The starting design is a 65-residue minibinder that rests a helix and part of a sheet against the strands and loops of its target, the alpha subunit of phenylalanyl-tRNA synthetase from Flavobacteriaceae.

Target: MKKDIEIPKSEGVYIAIVLEYNTEFEFDDWNAYLINDLDTDLEMVFVVTEGYDADRRTSKIRHAMPIVPKKSYAKVELMMEDVFTLNNKFSVSYFAESKLYDKKYIFRQNTINKKALRDIPHMESKGILMK

Starting design: QRYEIDGELSQAEALEIIKEKLKGQDKNKPVYFRFKDEDGETYYLKAEWNKDYNRWFPSEIEELQ

This is the structural model for those sequences.
Amino acid sequence: MKKDIEIPKSEGVYIAIVLEYNTEFEFDDWNAYLINDLDTDLEMVFVVTEGYDADRRTSKIRHAMPIVPKKSYAKVELMMEDVFTLNNKFSVSYFAESKLYDKKYIFRQNTINKKALRDIPHMESKGILMK
Amino acid sequence: QRYEIDGELSQAEALEIIKEKLKGQDKNKPVYFRFKDEDGETYYLKAEWNKDYNRWFPSEIEELQ
């Protein structure tokens, strides 16, 4: 049983919910991104997304990204506005410099909105950042 | 090659097993995994070697045939 896996503290890797203009449909979309603010690549990146509140729980969506280069970002998924009334959990695991990291990011109910937009590292568009 | 991993595992535990099992695998063939997560949900991954990135690319698949 491997319950004793040592997980270093994850730093420099973030989740951001970013507001972007969709030129194809001519309206704004919200997209979840993983942000790599480290000076090293992330490898075998795995992100599991799930929404929940007191009464409901969405299906889990599992995303795998083979590499997220240093000082860059990768799209995780489009977020439909109907999930903003849920808690949105992102469970992120990756290897960096051959070490395994694992961190969970939770965007609480009703905290994803245009009034909370800020600059996001390595991106031109603004969003809600979770470090 | 197919690996059916016993027990309910955290995401981190699963990734460590994937990395271990992929060592020395034939890069010309996909490798398949069946895992069960901490909530008891079964899921399946297919890992394929990508020559351009010199990396294994895992992706989630449905259990079919």
């Amino acid at each position: 049983m491997k319950k004793d896996i040592e997980i270093p503290k994850s730093e420099g890797v973030y989740i951001a919910i970013v507001l972007e203009y969709n030129t194809e449909f001519e309206f704004d979309d919200w997209n979840a991104y993983l942000i790599n603010d480290l000076d090293t690549d992330l490898e075998m990146v795995f992100v599991v997304t799930e929404g929940y509140d007191a009464d409901r729980r969405t299906s889990k969506i599992r995303h795998a990204m083979p590499i997220v280069p240093k000082k860059s970002y990768a799209k995780v998924e489009l977020m439909m506005e109907d999930v903003f009334t849920l808690n949105n959990k992102f469970s992120v695991s990756y290897f960096a410099e051959s070490k395994l990291y694992d961190k969970k990011y939770i965007f609480r109910q009703n905290t994803i909105n245009k009034k909370a937009l800020r600059d996001i590292p390595h991106m031109e568009s603004k969003g809600i950042l979770m470090k | 090659q197919r690996y059916e991993i016993d027990g309910e595992l955290s995401q981190a535990e699963a990734l460590e097993i994937i990395k271990e099992k992929l060592k020395g695998q034939d890069k010309n063939k996909p490798v398949y995994f069946r895992f069960k997560d901490e909530d008891g949900e079964t899921y399946y991954l297919k890992a394929e070697w990508n020559k351009d990135y010199n990396r294994w690319f895992p992706s989630e698949i449905e259990e079919l045939q």

Every structure and outcome here comes from a model's prediction, not from an experiment.

On the binder's helix, Gln11 hydrogen-bonds to the target's backbone, while Leu15, Ile18 and Lys19 cover a hydrophobic patch around target Met44, Phe46 and Phe95. On the sheet side, the binder's acidic Asp37, Asp39, Glu41 and Glu60 face target Lys60 and Arg62. Each step mutates the template, meaning the best binder so far.

Q: Does the binder improve with histidine in place of Glu16 and isoleucine in place of Asp37? Glu16 only grazes the target, while Asp37 forms salt bridges with target Lys60 and Arg62.

A: No, it is predicted to bind far worse. His16 rests on target Ile5, but Ile37 finds no lasting partner. Losing the salt bridges is the likely cost, though the two mutations cannot be judged separately.

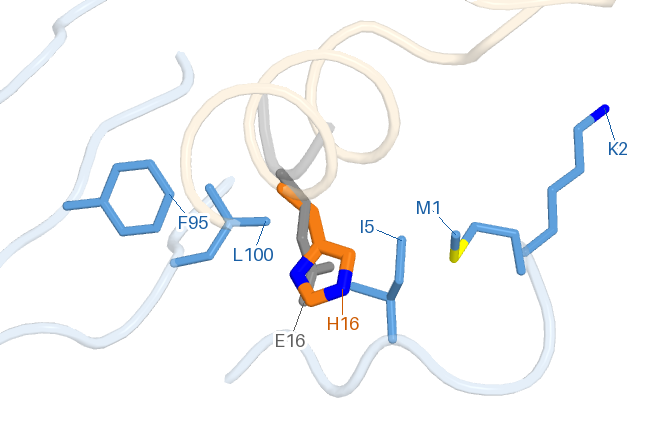
Histidine (orange) in place of Glu16 (gray), with target residues including Ile5, Phe95 and Leu100 in blue. Here and below, any dashes link polar atoms that lie close in one sampled model; the description keeps to bonds found in a majority of the models.

Q: Would serine in place of Asp39 and phenylalanine in place of Tyr43 make binding worse or better? Asp39 pairs with target Lys60 but sits near the like-charged target Glu50, and Tyr43 lies against target Arg62.

A: Worse, the model says. Ser39 hydrogen-bonds to target Lys60, and Phe43 still lies against target Arg62. A neutral hydrogen bond may be a poor substitute for a salt bridge, though the missing tyrosine hydroxyl could also matter.

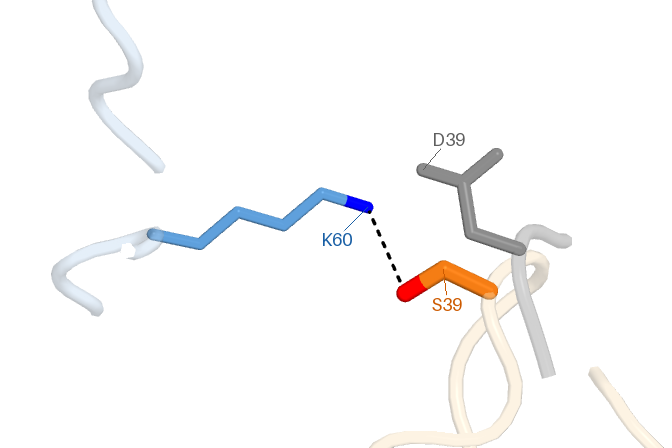
Serine in place of Asp39, beside target Lys60.

Q: What is the consequence of lysine in place of Asp39 and glutamate in place of Tyr43, the same neighbors of target Lys60 and Arg62?

A: Greatly reduced predicted binding. The model cannot place this binder reliably, so there are no new contacts to read. Plausibly, Lys39 repels target Lys60, while target Arg62 loses the ring it rested on.

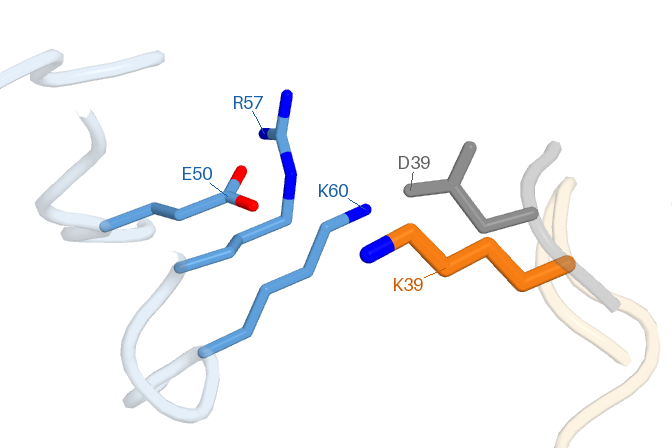
Lysine in place of Asp39, with target Glu50, Arg57 and Lys60.

Q: Could phenylalanine in place of Leu15 cost the binder some grip? The leucine nestles among target Phe46, Ser93, Phe95 and Leu100.

A: Yes, the modelled grip loosens sharply. The ring keeps target Phe46 and Phe95 and reaches Met44, but leaves Ser93 and Leu100. Binder Gln11 and Ile18 also lose packing, which suggests that the larger side chain disturbs the seating of the helix.

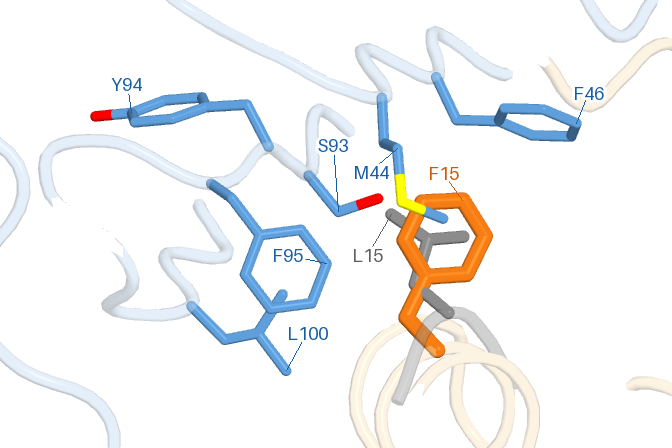
Phenylalanine in place of Leu15, among target Met44, Phe46, Ser93, Phe95 and Leu100.

Q: What is the effect of valine in place of Ile18 and alanine in place of Glu60? Ile18 touches target Met44, and Glu60 lies along target Arg62, forming a salt bridge.

A: Positive, by prediction, and both mutations enter the template. Val18 and Ala60 keep the same packing partners, and the salt bridge goes. The contacts do not explain the gain, but this particular bridge appears dispensable.

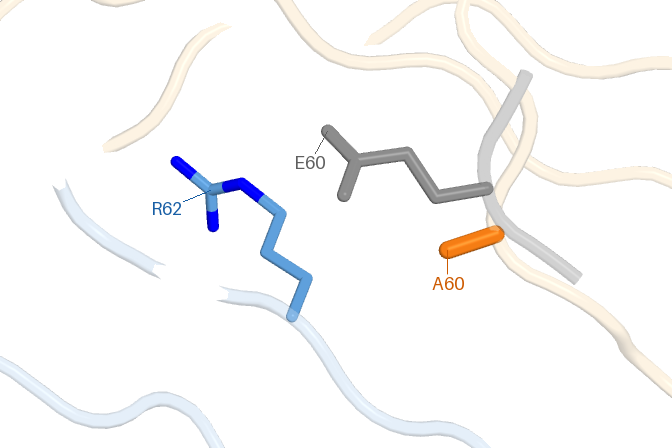
Alanine in place of Glu60, beside target Arg62.

Q: Does binding improve with isoleucine in place of Gln11 and methionine in place of Leu45? Both old residues touch target Phe46, and the glutamine hydrogen-bonds to target Ser93 and the backbone of target Phe46 and Ser91.

A: No, computed binding falls steeply. Met45 still meets target Phe46, and Ile11 sits against target Phe46, Val48 and Ser93, but the hydrogen bonds are gone. Their loss is the likelier cause, since a hydrocarbon side chain cannot replace them.

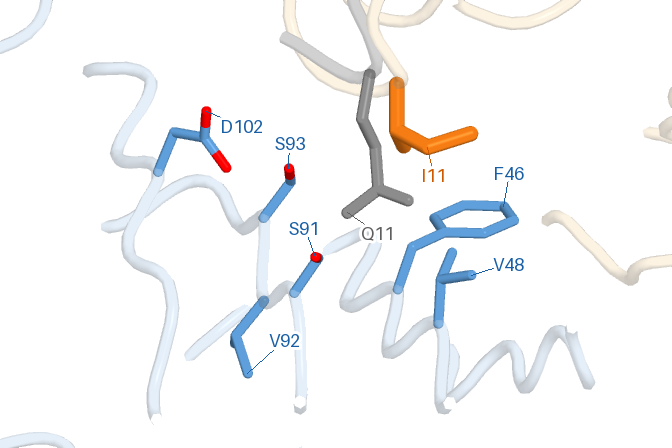
Isoleucine in place of Gln11, with target Phe46, Val48, Ser91 and Ser93.

Q: Would leucine in place of Pro58, which touches target Phe46 and Pro66, make the binder worse or better?

A: Better, according to the model, and Leu58 is carried forward. It settles against target Met44, while binder Gln11 gains packing with target Ser91. Leucine may suit this hydrophobic patch, and removing proline may also let the binder's strand take a more regular shape.

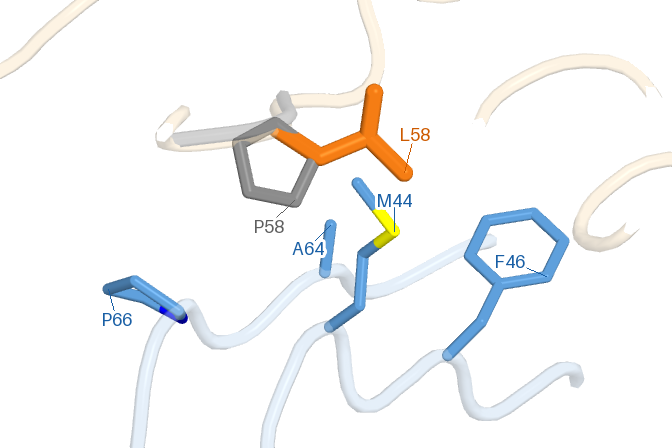
Leucine in place of Pro58, with target Met44, Phe46, Ala64 and Pro66.

Q: What follows from arginine in place of Leu15, in its niche among target Phe46, Ser93, Phe95 and Leu100?

A: Much weaker predicted binding. Arg15 keeps the hydrophobic neighbors and hydrogen-bonds to target Ser93, but binder Gln11 loses its bond to the backbone of target Phe46. Like phenylalanine, arginine is probably too big here, and it also brings a charge into an oily site.

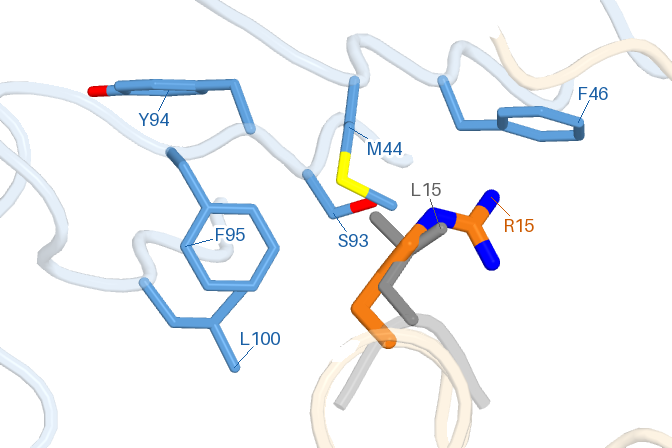
Arginine in place of Leu15, among target Phe46, Ser93, Phe95 and Leu100.

Q: Could tyrosine in place of Glu41 and tryptophan in place of Leu58 loosen the grip? Glu41 forms a salt bridge with target Arg62, and Leu58 touches target Met44.

A: Yes, the grip is expected to loosen. Trp58 spreads across target Met44, Val45, Phe46, Ala64 and Met65 and adds hydrogen bonds to the target's backbone, while Tyr41 hardly reaches target Arg62. The lost salt bridge may outweigh anything the tryptophan offers.

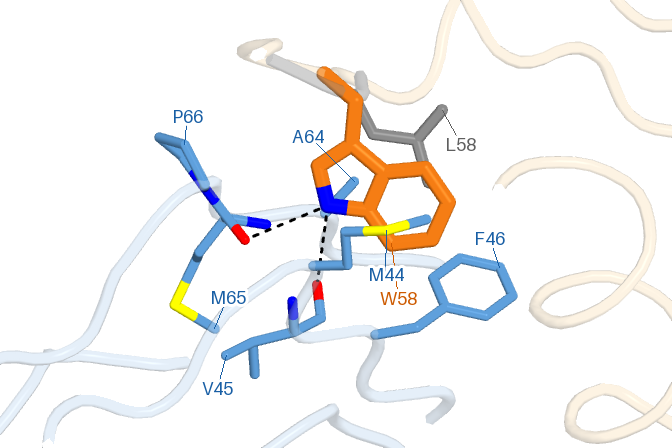
Tryptophan in place of Leu58, with target Met44, Val45, Phe46, Ala64 and Met65.

Q: In brief, what is the effect of leucine in place of Gln11, the hydrogen-bonding partner of target Phe46, Ser91 and Ser93?

A: Strongly negative in the model. Leu11 retains only packing against target Phe46, and binder Leu15 and Val18 lose contacts too. This mutation comes alone, so it strengthens the case that glutamine's hydrogen bonds anchor the helix.

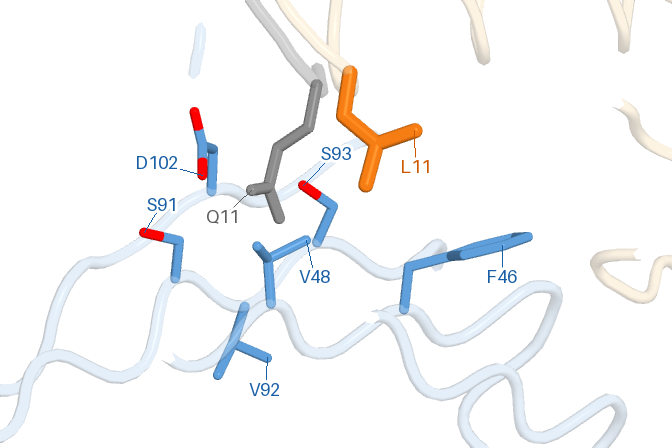
Leucine in place of Gln11, with target Phe46, Ser91 and Ser93.

Q: Does the binder do better with valine in place of Ala12 and leucine in place of Glu41? Ala12 touches target Asp102, and Glu41 pairs with target Arg62.

A: No, predicted binding is worse. Val12 adds contacts with target Ile7 and Leu100, but Leu41 only brushes target Arg62. Once more, added packing seems unable to pay for a lost charge pair, though valine could carry its own cost.

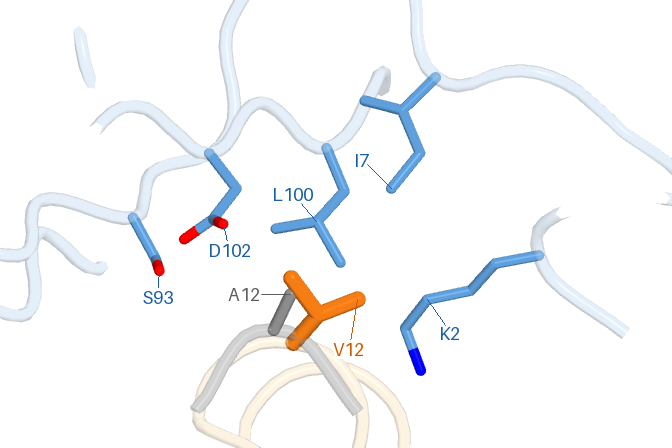
Valine in place of Ala12, with target Ile7, Leu100 and Asp102.

Q: Would aspartate in place of Glu16, which in this template touches target Leu100, be worse or better?

A: Neither, by prediction, so the template stays. Asp16 forms a salt bridge with target Lys3 and meets target Ile5. These lie near the tip of the target chain, where flexibility may make contacts worth little.

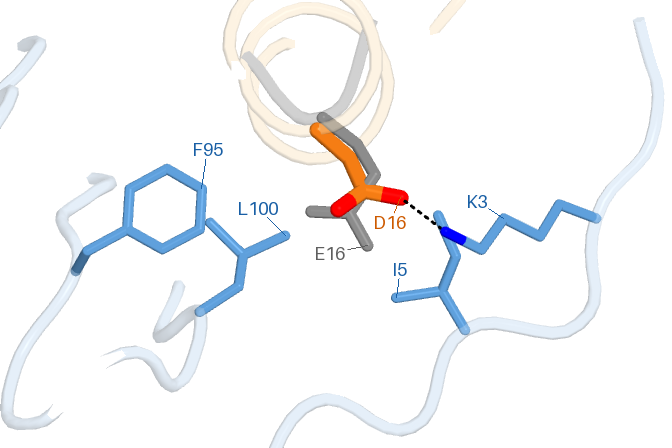
Aspartate in place of Glu16, with target Lys3, Ile5, Phe95 and Leu100.

Q: What happens to binding with arginine in place of Glu41, the salt-bridge partner of target Arg62?

A: It is predicted to drop a great deal. Arg41 holds no stable contact, and binder Ala60 parts from target Arg62. The charge reversal probably turns attraction into repulsion.

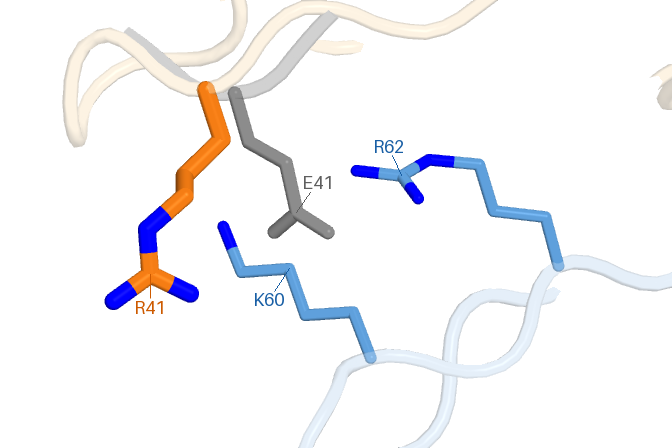
Arginine in place of Glu41, with target Lys60 and Arg62.

Q: Could tryptophan in place of Lys19 and methionine in place of Leu58 cost some grip? The old residues touch target Phe95 and Met44, respectively.

A: No, the computed grip tightens, and both join the template. Trp19 covers target Met44, Phe95 and Ser98, while Met58 spans target Met44 and Phe46. Fuller coverage of the hydrophobic patch is a plausible reason, though neither mutation can take the credit alone.

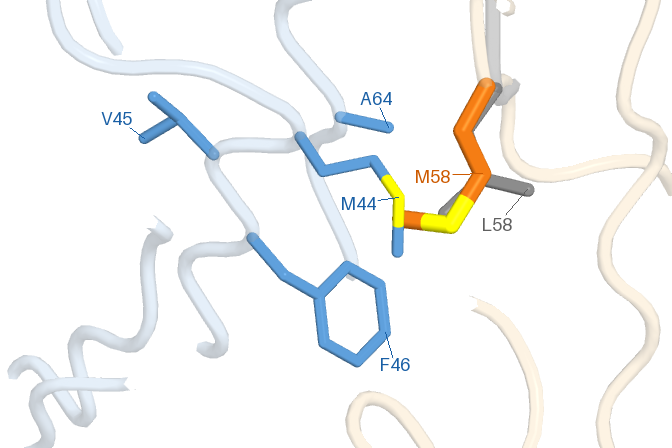
Methionine in place of Leu58, with target Met44, Val45, Phe46 and Ala64.

Q: What is the effect of valine in place of Trp19, which lies over target Met44, Phe95 and Ser98?

A: Neutral, in the prediction, and the template keeps tryptophan. Val19 still reaches target Met44 and Phe95, and nearby helix residues pick up packing. A large ring therefore seems unnecessary here.

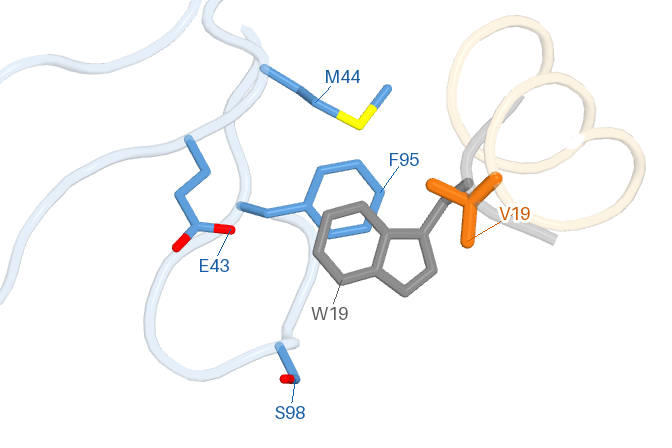
Valine in place of Trp19, with target Met44, Phe95 and Ser98.

Q: Does aspartate in place of Glu16 improve binding on the current template, where the glutamate just skims target Phe95 and Leu100?

A: No, modelled binding stays about the same, and Glu16 remains. Asp16 again finds target Lys3 and Ile5, supporting the idea that this outlying salt bridge adds little.

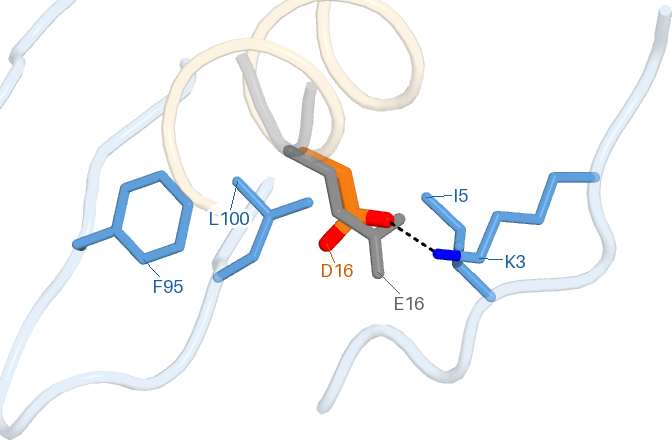
Aspartate in place of Glu16, near target Lys3, Ile5, Phe95 and Leu100.

Q: Would tyrosine in place of Glu41, this time alone, make binding worse or better? The glutamate still pairs with target Arg62.

A: Far worse, the model predicts. Tyr41 leans on target Lys60, and target Arg62 loses its salt bridges to both this position and binder Asp37. Every replacement tried for Glu41 removes the negative charge and accompanies a decline, so that charge is probably what matters.

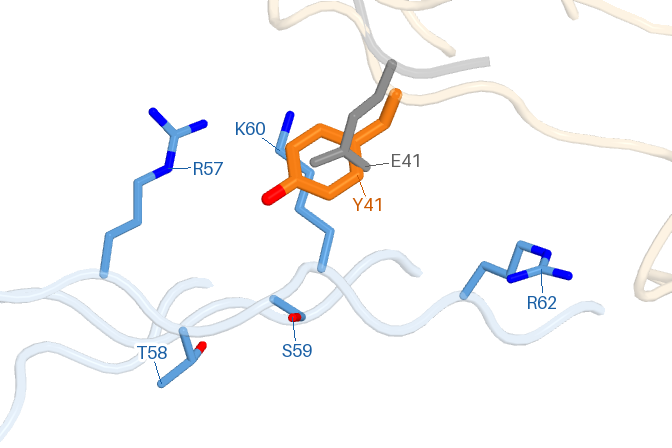
Tyrosine in place of Glu41, with target Arg57, Thr58, Ser59, Lys60 and Arg62.

The best design overall carries Val18, Trp19, Met58 and Ala60. It is predicted to bind far better than the start, with a confidently modelled interface.

Final design: QRYEIDGELSQAEALEIVWEKLKGQDKNKPVYFRFKDEDGETYYLKAEWNKDYNRWFMSAIEELQ

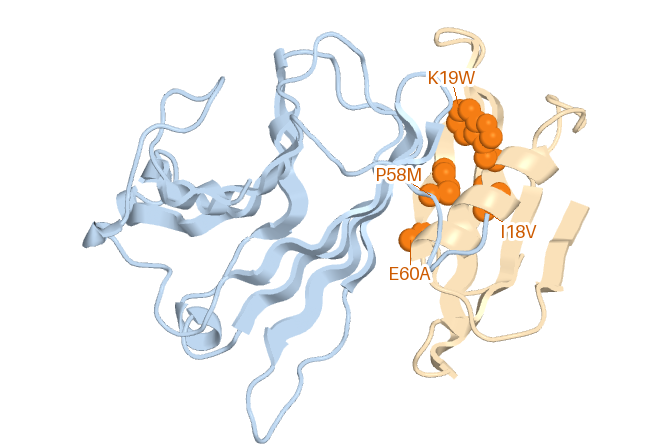
The final complex, with the target in pale blue, the binder in pale orange and side chains that differ from the start as orange spheres.

For this target, the predictions favor a polar anchor beside a well-fitted hydrophobic patch. The anchor is binder Gln11, bonded to target Ser93 and the backbone of target Phe46 and Ser91. Around target Met44, Phe46 and Phe95, they favor leucine at binder position 15 and nonpolar side chains nearby: valine serves at 18, tryptophan or valine at 19, and leucine or methionine rather than proline at 58.

Opposite target Lys60 and Arg62, they favor acids on the binder, most clearly Glu41 and, on the evidence of paired mutations, Asp37 and Asp39. Binder position 60 manages with alanine, and position 16 takes either acid. The changes to avoid are a hydrocarbon at 11, a bulkier or charged residue at 15, and neutralizing or reversing the acids at 37, 39 and 41, even in exchange for more packing elsewhere.